A tyrosine flanked by proline-rich stretches is the landmark of this site, and several nonpolar side chains of the starting binder gather around its ring. The target is a secreted protein, or possibly one domain of it, and the binder is a helical miniprotein of 81 residues.

Target sequence: MPLHVPPAPAPALRSVLAALGSPTAVREARTPALRSTEGPLTPELPLPLHVLDGITPGGRTPRTRLAGWRFLISDPDHPVAAADTRLTPDGWAFSHFFEGPYIASTQRALRQAEPLATHYQPRLLSIPELYMLTLWLHTDTSADGASGSPAPHDLLVPLAPAPPGICAHRPLRVSELLPVLSLRLATAPLLGQPV

Starting binder: SYTLGGGGTPEEKLERLVSAVIRMLGEIASDSPRIRKIYERMKKLSPKEVEKEFPDKLKLLKPWPEQADEQEREYQKELNQ

The two are predicted to dock like this:
């Protein structure tokens, strides 16, 4: 089923386009492919980036916040980098370019979602305290990409690299993964894990 | 390629591991003030200093470059099918 990509804020998209047109911003990015590409570069795929703030024990409901909008930056047919944007006091603004394994892993996870029987709105859910990023496939495809929380029947696709014991690129329902995340978030400081 | 090969001196291997860890932390650092602080600190240190100050993080994240390369190989196989 086709994915329902949510619209990004127009100022966020404009700030990415301005940054792509800035030789200084592109040259200073740690993105060799972005600097070496001579063809047109386009921000093709806006993904709302949410961060998991916690999980309410009594409600079993994850608490998330919108951290920004991530754009995959493509040469004609293939993402080579990403751009993050953040809400500032002056509005949405470009933050930085980057590349790395999560770019290709995101593309792979999106392709894994395409043949699924259900329509999804794709989002990113970051769990930085566990060193984890997931593709969040939200079943309410008409929702504003900035709002909503992971529902029990939504899917999470852990991206690679993933923490030990989490199988990257294996979709799990939120109801299946949430207990694992809750336990790890509760025990990480006690086990001497870095946070 | 995120795997930095199996060859080289121990110092060269440490340098490649630390470089890969810093690069991957940079992808998530903006999402957490604590991770951002670690990321910015690591960037100021030499590879040996990172190993001394963050031995548990290097041990935790050591598998990440190989995991990233394995993901890329699996994806390339899927694209060719």

That tyrosine is target Y131. Target residues are labelled as such throughout, and all others belong to the binder. Each candidate is made from, and compared with, the template, meaning the best design so far. The structures are computed, so every effect on binding is a prediction rather than a measurement.

## Candidate 1: W64Y

W64, in helix 4, rests against target P161. With tyrosine in its place, predicted binding is weaker, and the starting design remains the template. Y64 only grazes target A160, which suggests that the smaller ring cannot keep the proline contact in this pose.

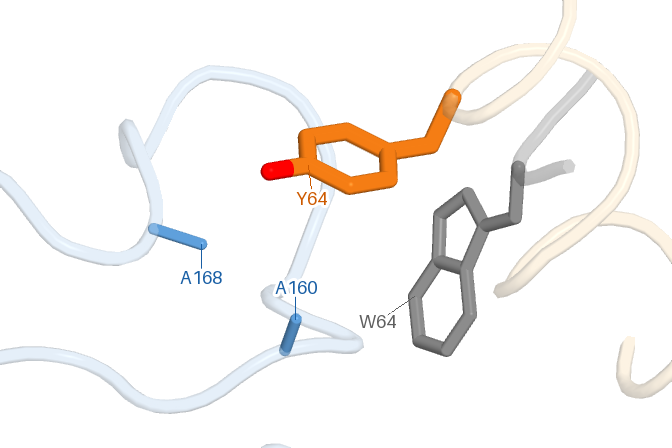
W64Y near target A160 and A168, with the old binder laid onto the new pose, the old side chain gray, the new one orange and target residues blue. Here and below, any dashes link polar atoms that lie close in one sampled model; the description keeps to bonds found in a majority of the models.

## Candidate 2: M24Y/E27I/W64V

In helix 1, M24 touches target P101 and P161, while E27 lies against target F98, G100 and Y102 and hydrogen-bonds with target R70 and Y102. W64 also meets target P161. Computed binding goes down sharply, and the swaps are dropped. No reliable pose emerges, so contacts cannot explain the loss or assign it to one swap.

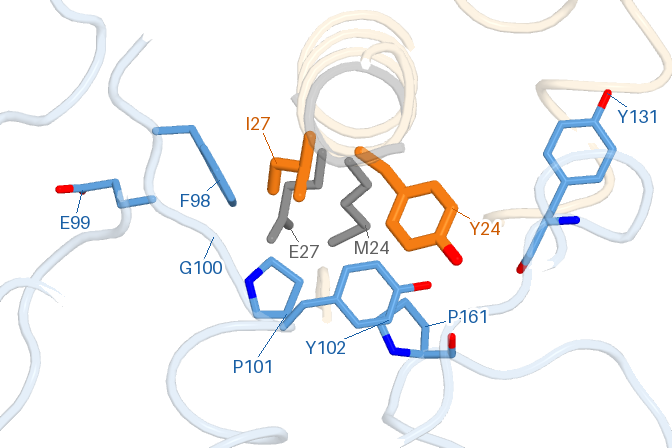
E27I and M24Y laid onto the earlier pose, near target F98, P101, Y102, Y131 and P161.

## Candidate 3: I28F

I28, in helix 1, sits against target P128 and Y131. Phenylalanine is predicted to improve binding, and it enters the template. F28 keeps those partners and also reaches target M132 and L133, probably filling a nonpolar recess that isoleucine leaves partly empty. Next door, E27 gains a salt bridge to target R70 and shifts its packing from target F98 and G100 to target L133.

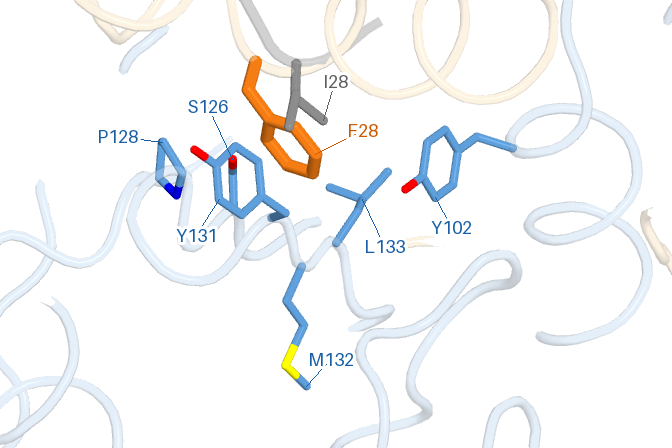
I28F among target Y102, P128, Y131, M132 and L133.

## Candidate 4: F28I/D56M/Q71N

F28 occupies the recess beside target M132 and L133. In helix 4, D56 brushes target P194 and Q71 has no lasting partner. Predicted binding is much weaker, so the template stands. I28 retreats to target P128 and Y131, M56 makes no steady contact, and N71 makes only glancing ones. Given candidate 3, losing the ring is a likely cause, though the other swaps may contribute.

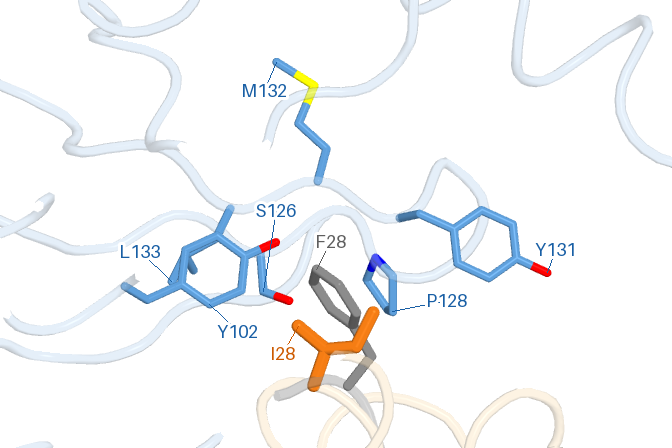
F28I beside target P128, Y131, M132 and L133.

## Candidate 5: W64Y

In the F28 template, W64 has no stable contact with the target. Tyrosine leaves computed binding about level and is not kept. Y64 finds no partner either, and there is apparently little to lose here, unlike in candidate 1.

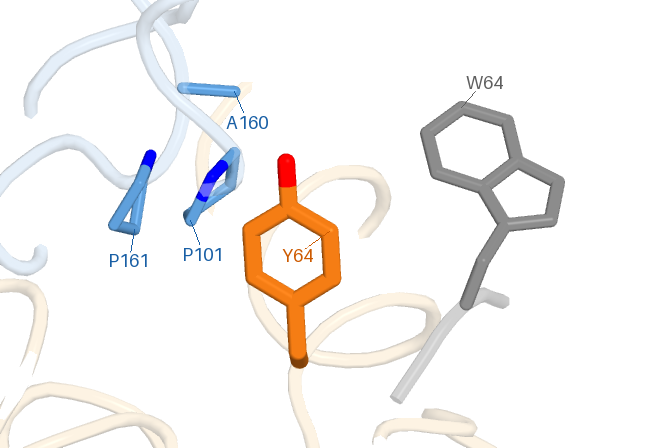
W64Y near target P101, A160 and P161, with the old binder overlaid on the new pose.

## Candidate 6: T3L

T3 lies in the N-terminal loop, with no consistent hold on the target. Predicted binding hardly moves, and threonine stays. L3 is equally unengaged, and a new hydrogen bond from Y75 to target Q112 brings no evident benefit.

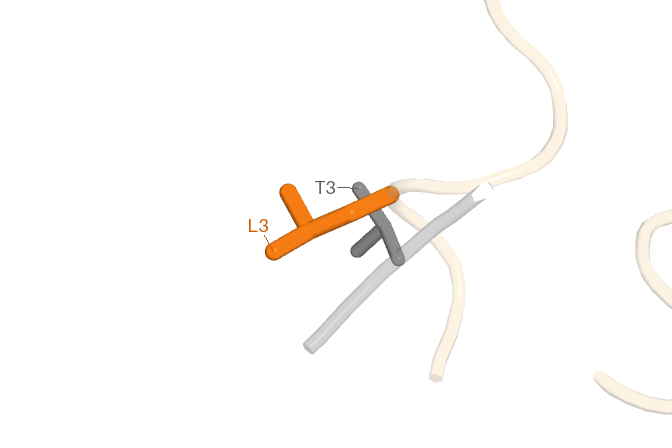
T3L with the old binder overlaid on the new pose and no target residue close enough to draw.

## Candidate 7: P65I

P65 sits in helix 4 without a steady target partner. Computed binding goes up with isoleucine, which joins the template. I65 only skims target P161. Elsewhere, Y2 picks up target E99 and G100, while M24, K57 and L60 stop packing against target Y131. Proline restricts the backbone and lacks an amide hydrogen, so replacing it with another nonpolar residue may let the helix settle differently. The direct contact alone explains little.

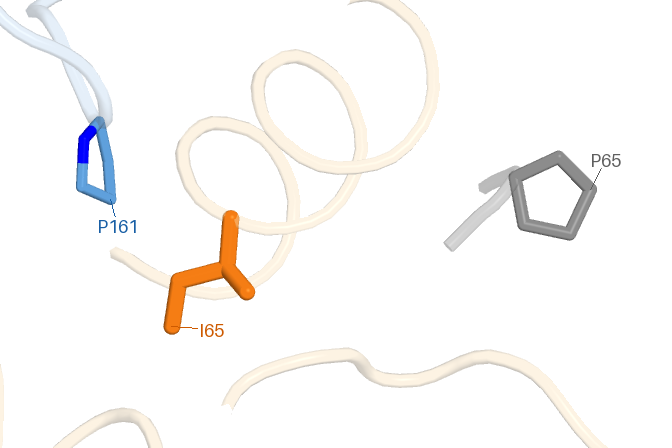
P65I beside target P161, with the old binder overlaid on the new pose.

## Candidate 8: R23D

R23, in helix 1, hydrogen-bonds to the backbone of target R30. Reversing the charge has little effect on predicted binding, and the template is unchanged. D23 forms a salt bridge with target R30 and touches target G100, while S19 and I22 also engage that arginine. Y2 lets go of target E99, which may offset these gains.

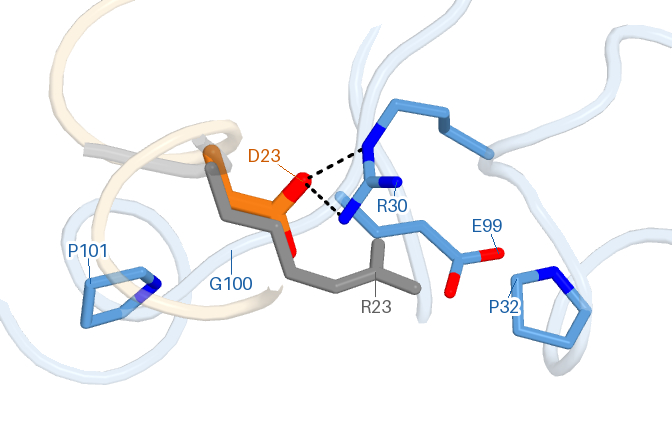
R23D with target R30, E99, G100 and P101.

## Candidate 9: I65E

I65 makes light contact with target P161. Glutamate is predicted to impair binding, so isoleucine stays. E65 skims the same proline, and Q67 gains a hydrogen bond to the backbone of target A162, but Y2 and R34 lose theirs to target E99 and Y131, respectively. Because glutamate suits helices well, nonpolar character seems to matter here beyond simply removing proline.

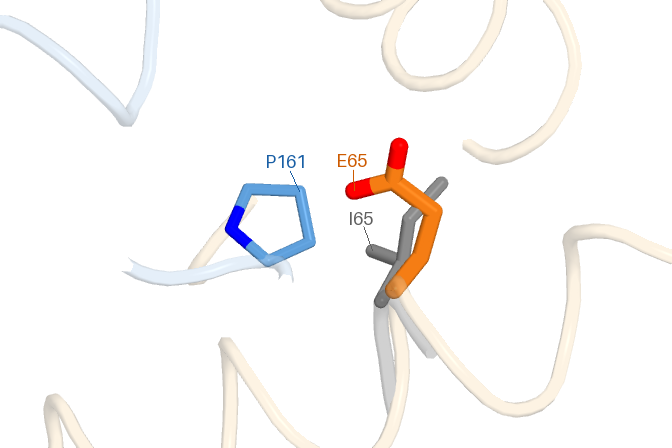
I65E next to target P161.

## Candidate 10: L25F/R34P/I65L

L25, in helix 1, leans on target Y131. R34, in helix 2, hydrogen-bonds to that tyrosine and touches target V195, and I65 grazes target P161. Computed binding is essentially unchanged, and no swap is retained. F25 keeps the tyrosine contact, P34 loses the hydrogen bond, and L65 sits more firmly on target P161. Small gains and losses may cancel.

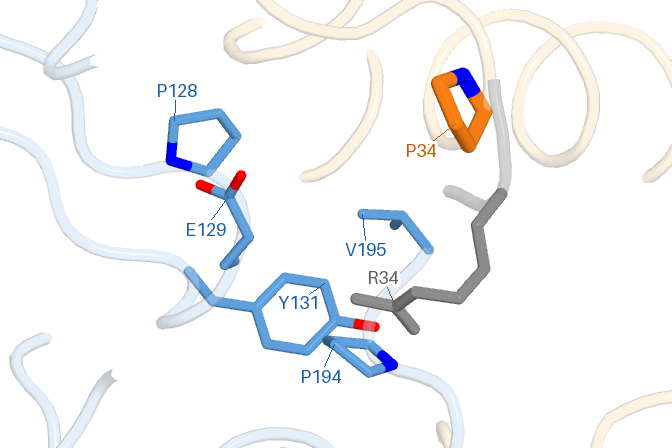
R34P near target E129, Y131, P194 and V195.

## Candidate 11: E27M/R34Y/L60N

E27 pairs with target R70 and lies against target Y102 and L133. R34 contacts target Y131 and V195, while L60, in helix 4, meets target P194. Predicted binding is weaker, and the set is discarded. In a shifted pose, M27 touches target P101 and Y102, Y34 just reaches target Q193, and N60 has no steady partner. The missing salt bridge is a plausible cause, but no candidate isolates it.

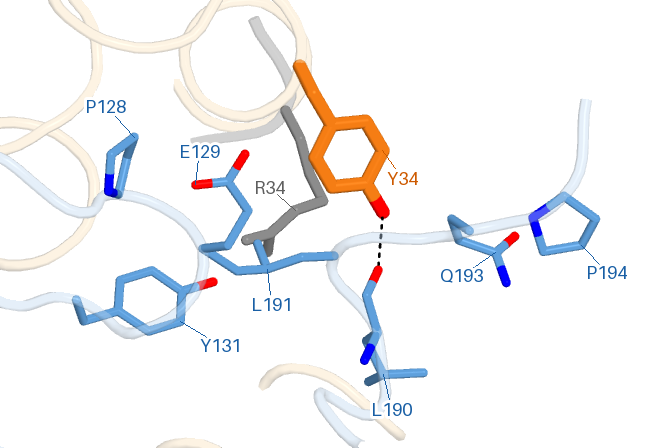
R34Y near target E129, Y131, Q193 and P194.

## Candidate 12: W64Y

With I65 in the template, W64 nestles against target Y131, A162, P163 and P164. The swap makes no clear difference to computed binding, so tryptophan stays. Y64 holds the same partners, adds target P161 and hydrogen-bonds to the backbone of target L130. Either ring appears to fit this pose, and the loss of Y2's contacts may balance the new bond.

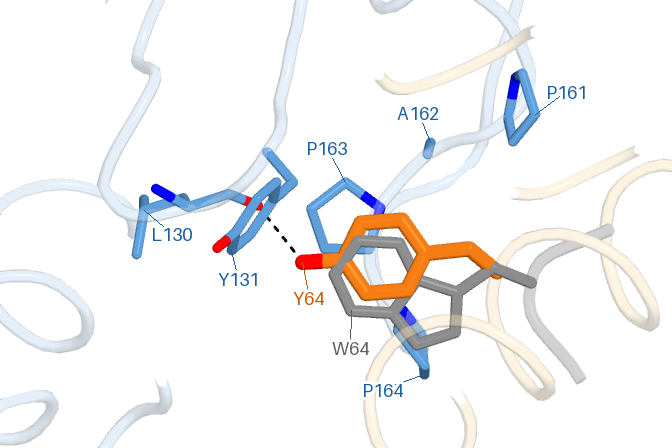
W64Y against target L130, Y131 and P161 through P164.

## Candidate 13: R34M/L60I/A68I

R34 engages target Y131 and V195, L60 touches target P194, and A68, in helix 4, touches target P161. Predicted binding holds steady, and the swaps are set aside. The pose shifts, with M34 on target L191 and G192, I60 disengaged, and I68 spanning target P101 and P161. Together with candidate 10, this suggests that R34's hydrogen bond is replaceable.

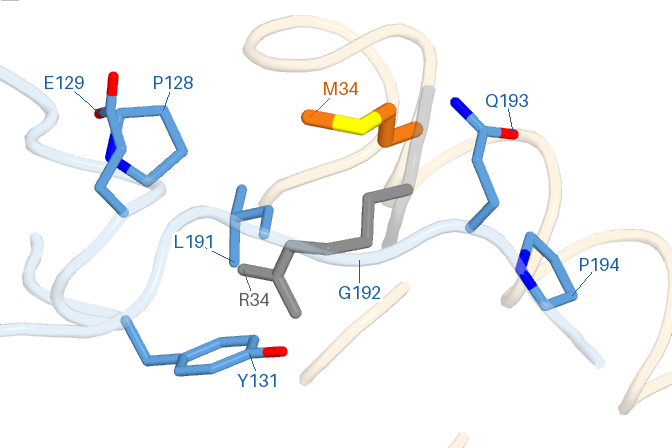
R34M near target Y131, L191, G192 and P194.

## Candidate 14: T3L/R23D/W64Y

T3 has no regular partner, R23 bonds to the backbone of target R30, and W64 lies against target Y131 and the target's A162 to P164 stretch. Predicted binding is stronger, and all three swaps enter the template. L3 now reaches target P101, D23 pairs with target R30, and Y64 adds target P161 and a hydrogen bond to the backbone of target L130.

Singly, none of these swaps raises computed binding, although T3L appears alone only on an earlier template. The gain belongs to the combination. Perhaps L3 compensates for the Y2 contacts that vanish with either D23 or Y64.

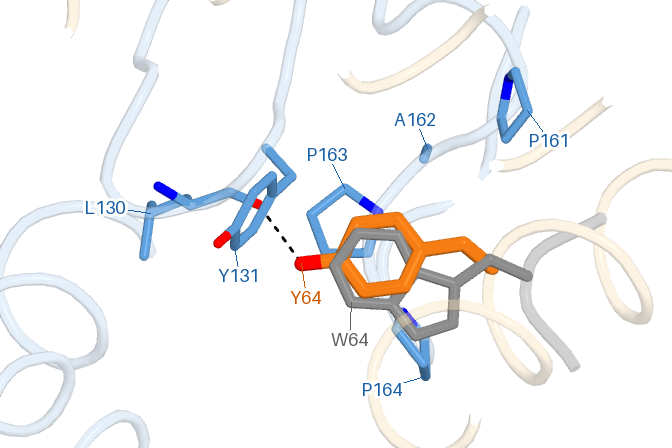
W64Y beside target L130, Y131 and P161 through P164.

## Candidate 15: I35K/Y39D/Y75Q

In helix 2, I35 covers target P128 and Y131, and Y39 brushes target R30. Y75, in helix 4, lies along target R108. Computed binding goes down, leaving the template as it is. K35 and Q75 trade packing for hydrogen bonds, to the backbone of target P128 and to target R108 respectively, and D39 makes no lasting contact. The polar bonds probably fail to repay the lost nonpolar contact, though each swap's share is unknown.

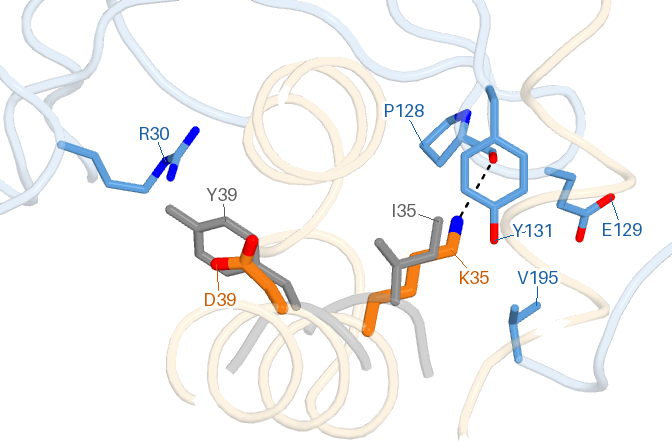
I35K and Y39D with target R30, P128, E129 and Y131.

## Candidate 16: F28Y/L61V/Q71E

F28 contacts target Y102, P128, Y131, M132 and L133. In helix 4, L61 touches target Y131 and Q71 skims target I166 through A168. There is no appreciable change in predicted binding, and nothing carries forward. Y28 hydrogen-bonds to target Y102 and the backbone of target Y131 through L133. E71 forms a salt bridge with target R108 and a hydrogen bond with target H169, while V61 loses contact. The cost of stripping water from polar groups may absorb the gains.

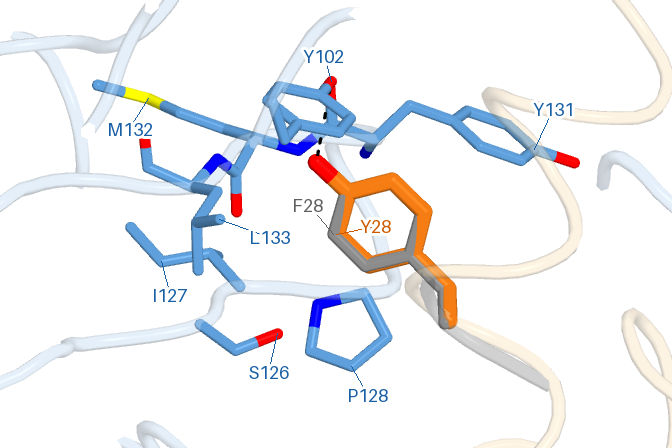
F28Y among target Y102, P128, Y131, M132 and L133.

## Candidate 17: G26D/D31L/Q71E

G26, in helix 1, has no steady partner. D31, in the following loop, touches target V51 and pairs with target R86, and Q71 lightly contacts target I166 through A168. Computed binding stays about the same, so the template is retained. D26 grazes target H96 and F98, L31 settles on target L49, V51 and P128, and E71 again engages target R108 and H169. These contacts may make up for the salt bridge lost with D31.

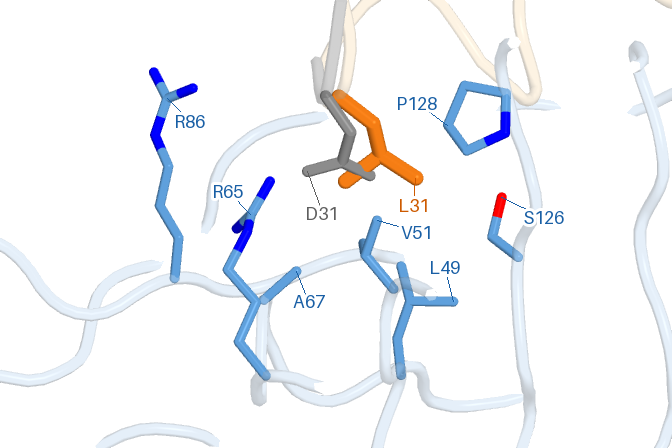
D31L near target L49, V51, R86 and P128.

## What the target wants

The best design is candidate 14, which differs from the start by T3L/R23D/I28F/W64Y/P65I. Its predicted binding is much stronger than the start's, and its interface is modelled with confidence.

Final binder: SYLLGGGGTPEEKLERLVSAVIDMLGEFASDSPRIRKIYERMKKLSPKEVEKEFPDKLKLLKPYIEQADEQEREYQKELNQ

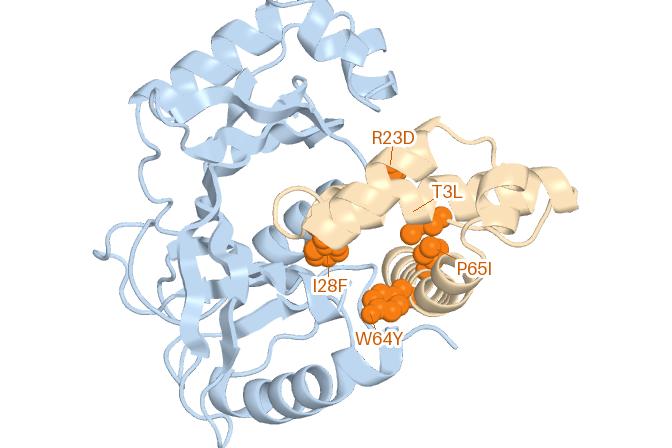
The final complex, with the target pale blue, the binder pale orange and side chains that differ from the start shown as orange spheres.

The predictions favor a nonpolar collar around target Y131, supplied here by L25, F28, I35, L60, L61 and Y64. Two preferences rest on single swaps. Binder position 28 benefits from an aromatic ring that reaches target M132 and L133, and position 65 does better with isoleucine than with proline or glutamate. Tyrosine at 28 and leucine at 65 are each tolerated alongside other swaps.

The target's P161 to P164 loop accepts either tryptophan or tyrosine at binder position 64 once I65 is present, and in the final design Q67 hydrogen-bonds along that loop's backbone. Y64 comes out ahead only in company with L3 on target P101 and D23 at target R30, so swaps that look neutral alone can be worth combining.

The modelled results also favor keeping an acid at binder position 27 opposite target R70, a nonpolar side chain at 35 and a ring at 75 against target R108, although this evidence comes from grouped swaps. Binder positions 31 and 34 appear more permissive. The predictions argue against shrinking F28 to isoleucine, placing an acid at 65, and giving up established packing for extra hydrogen bonds.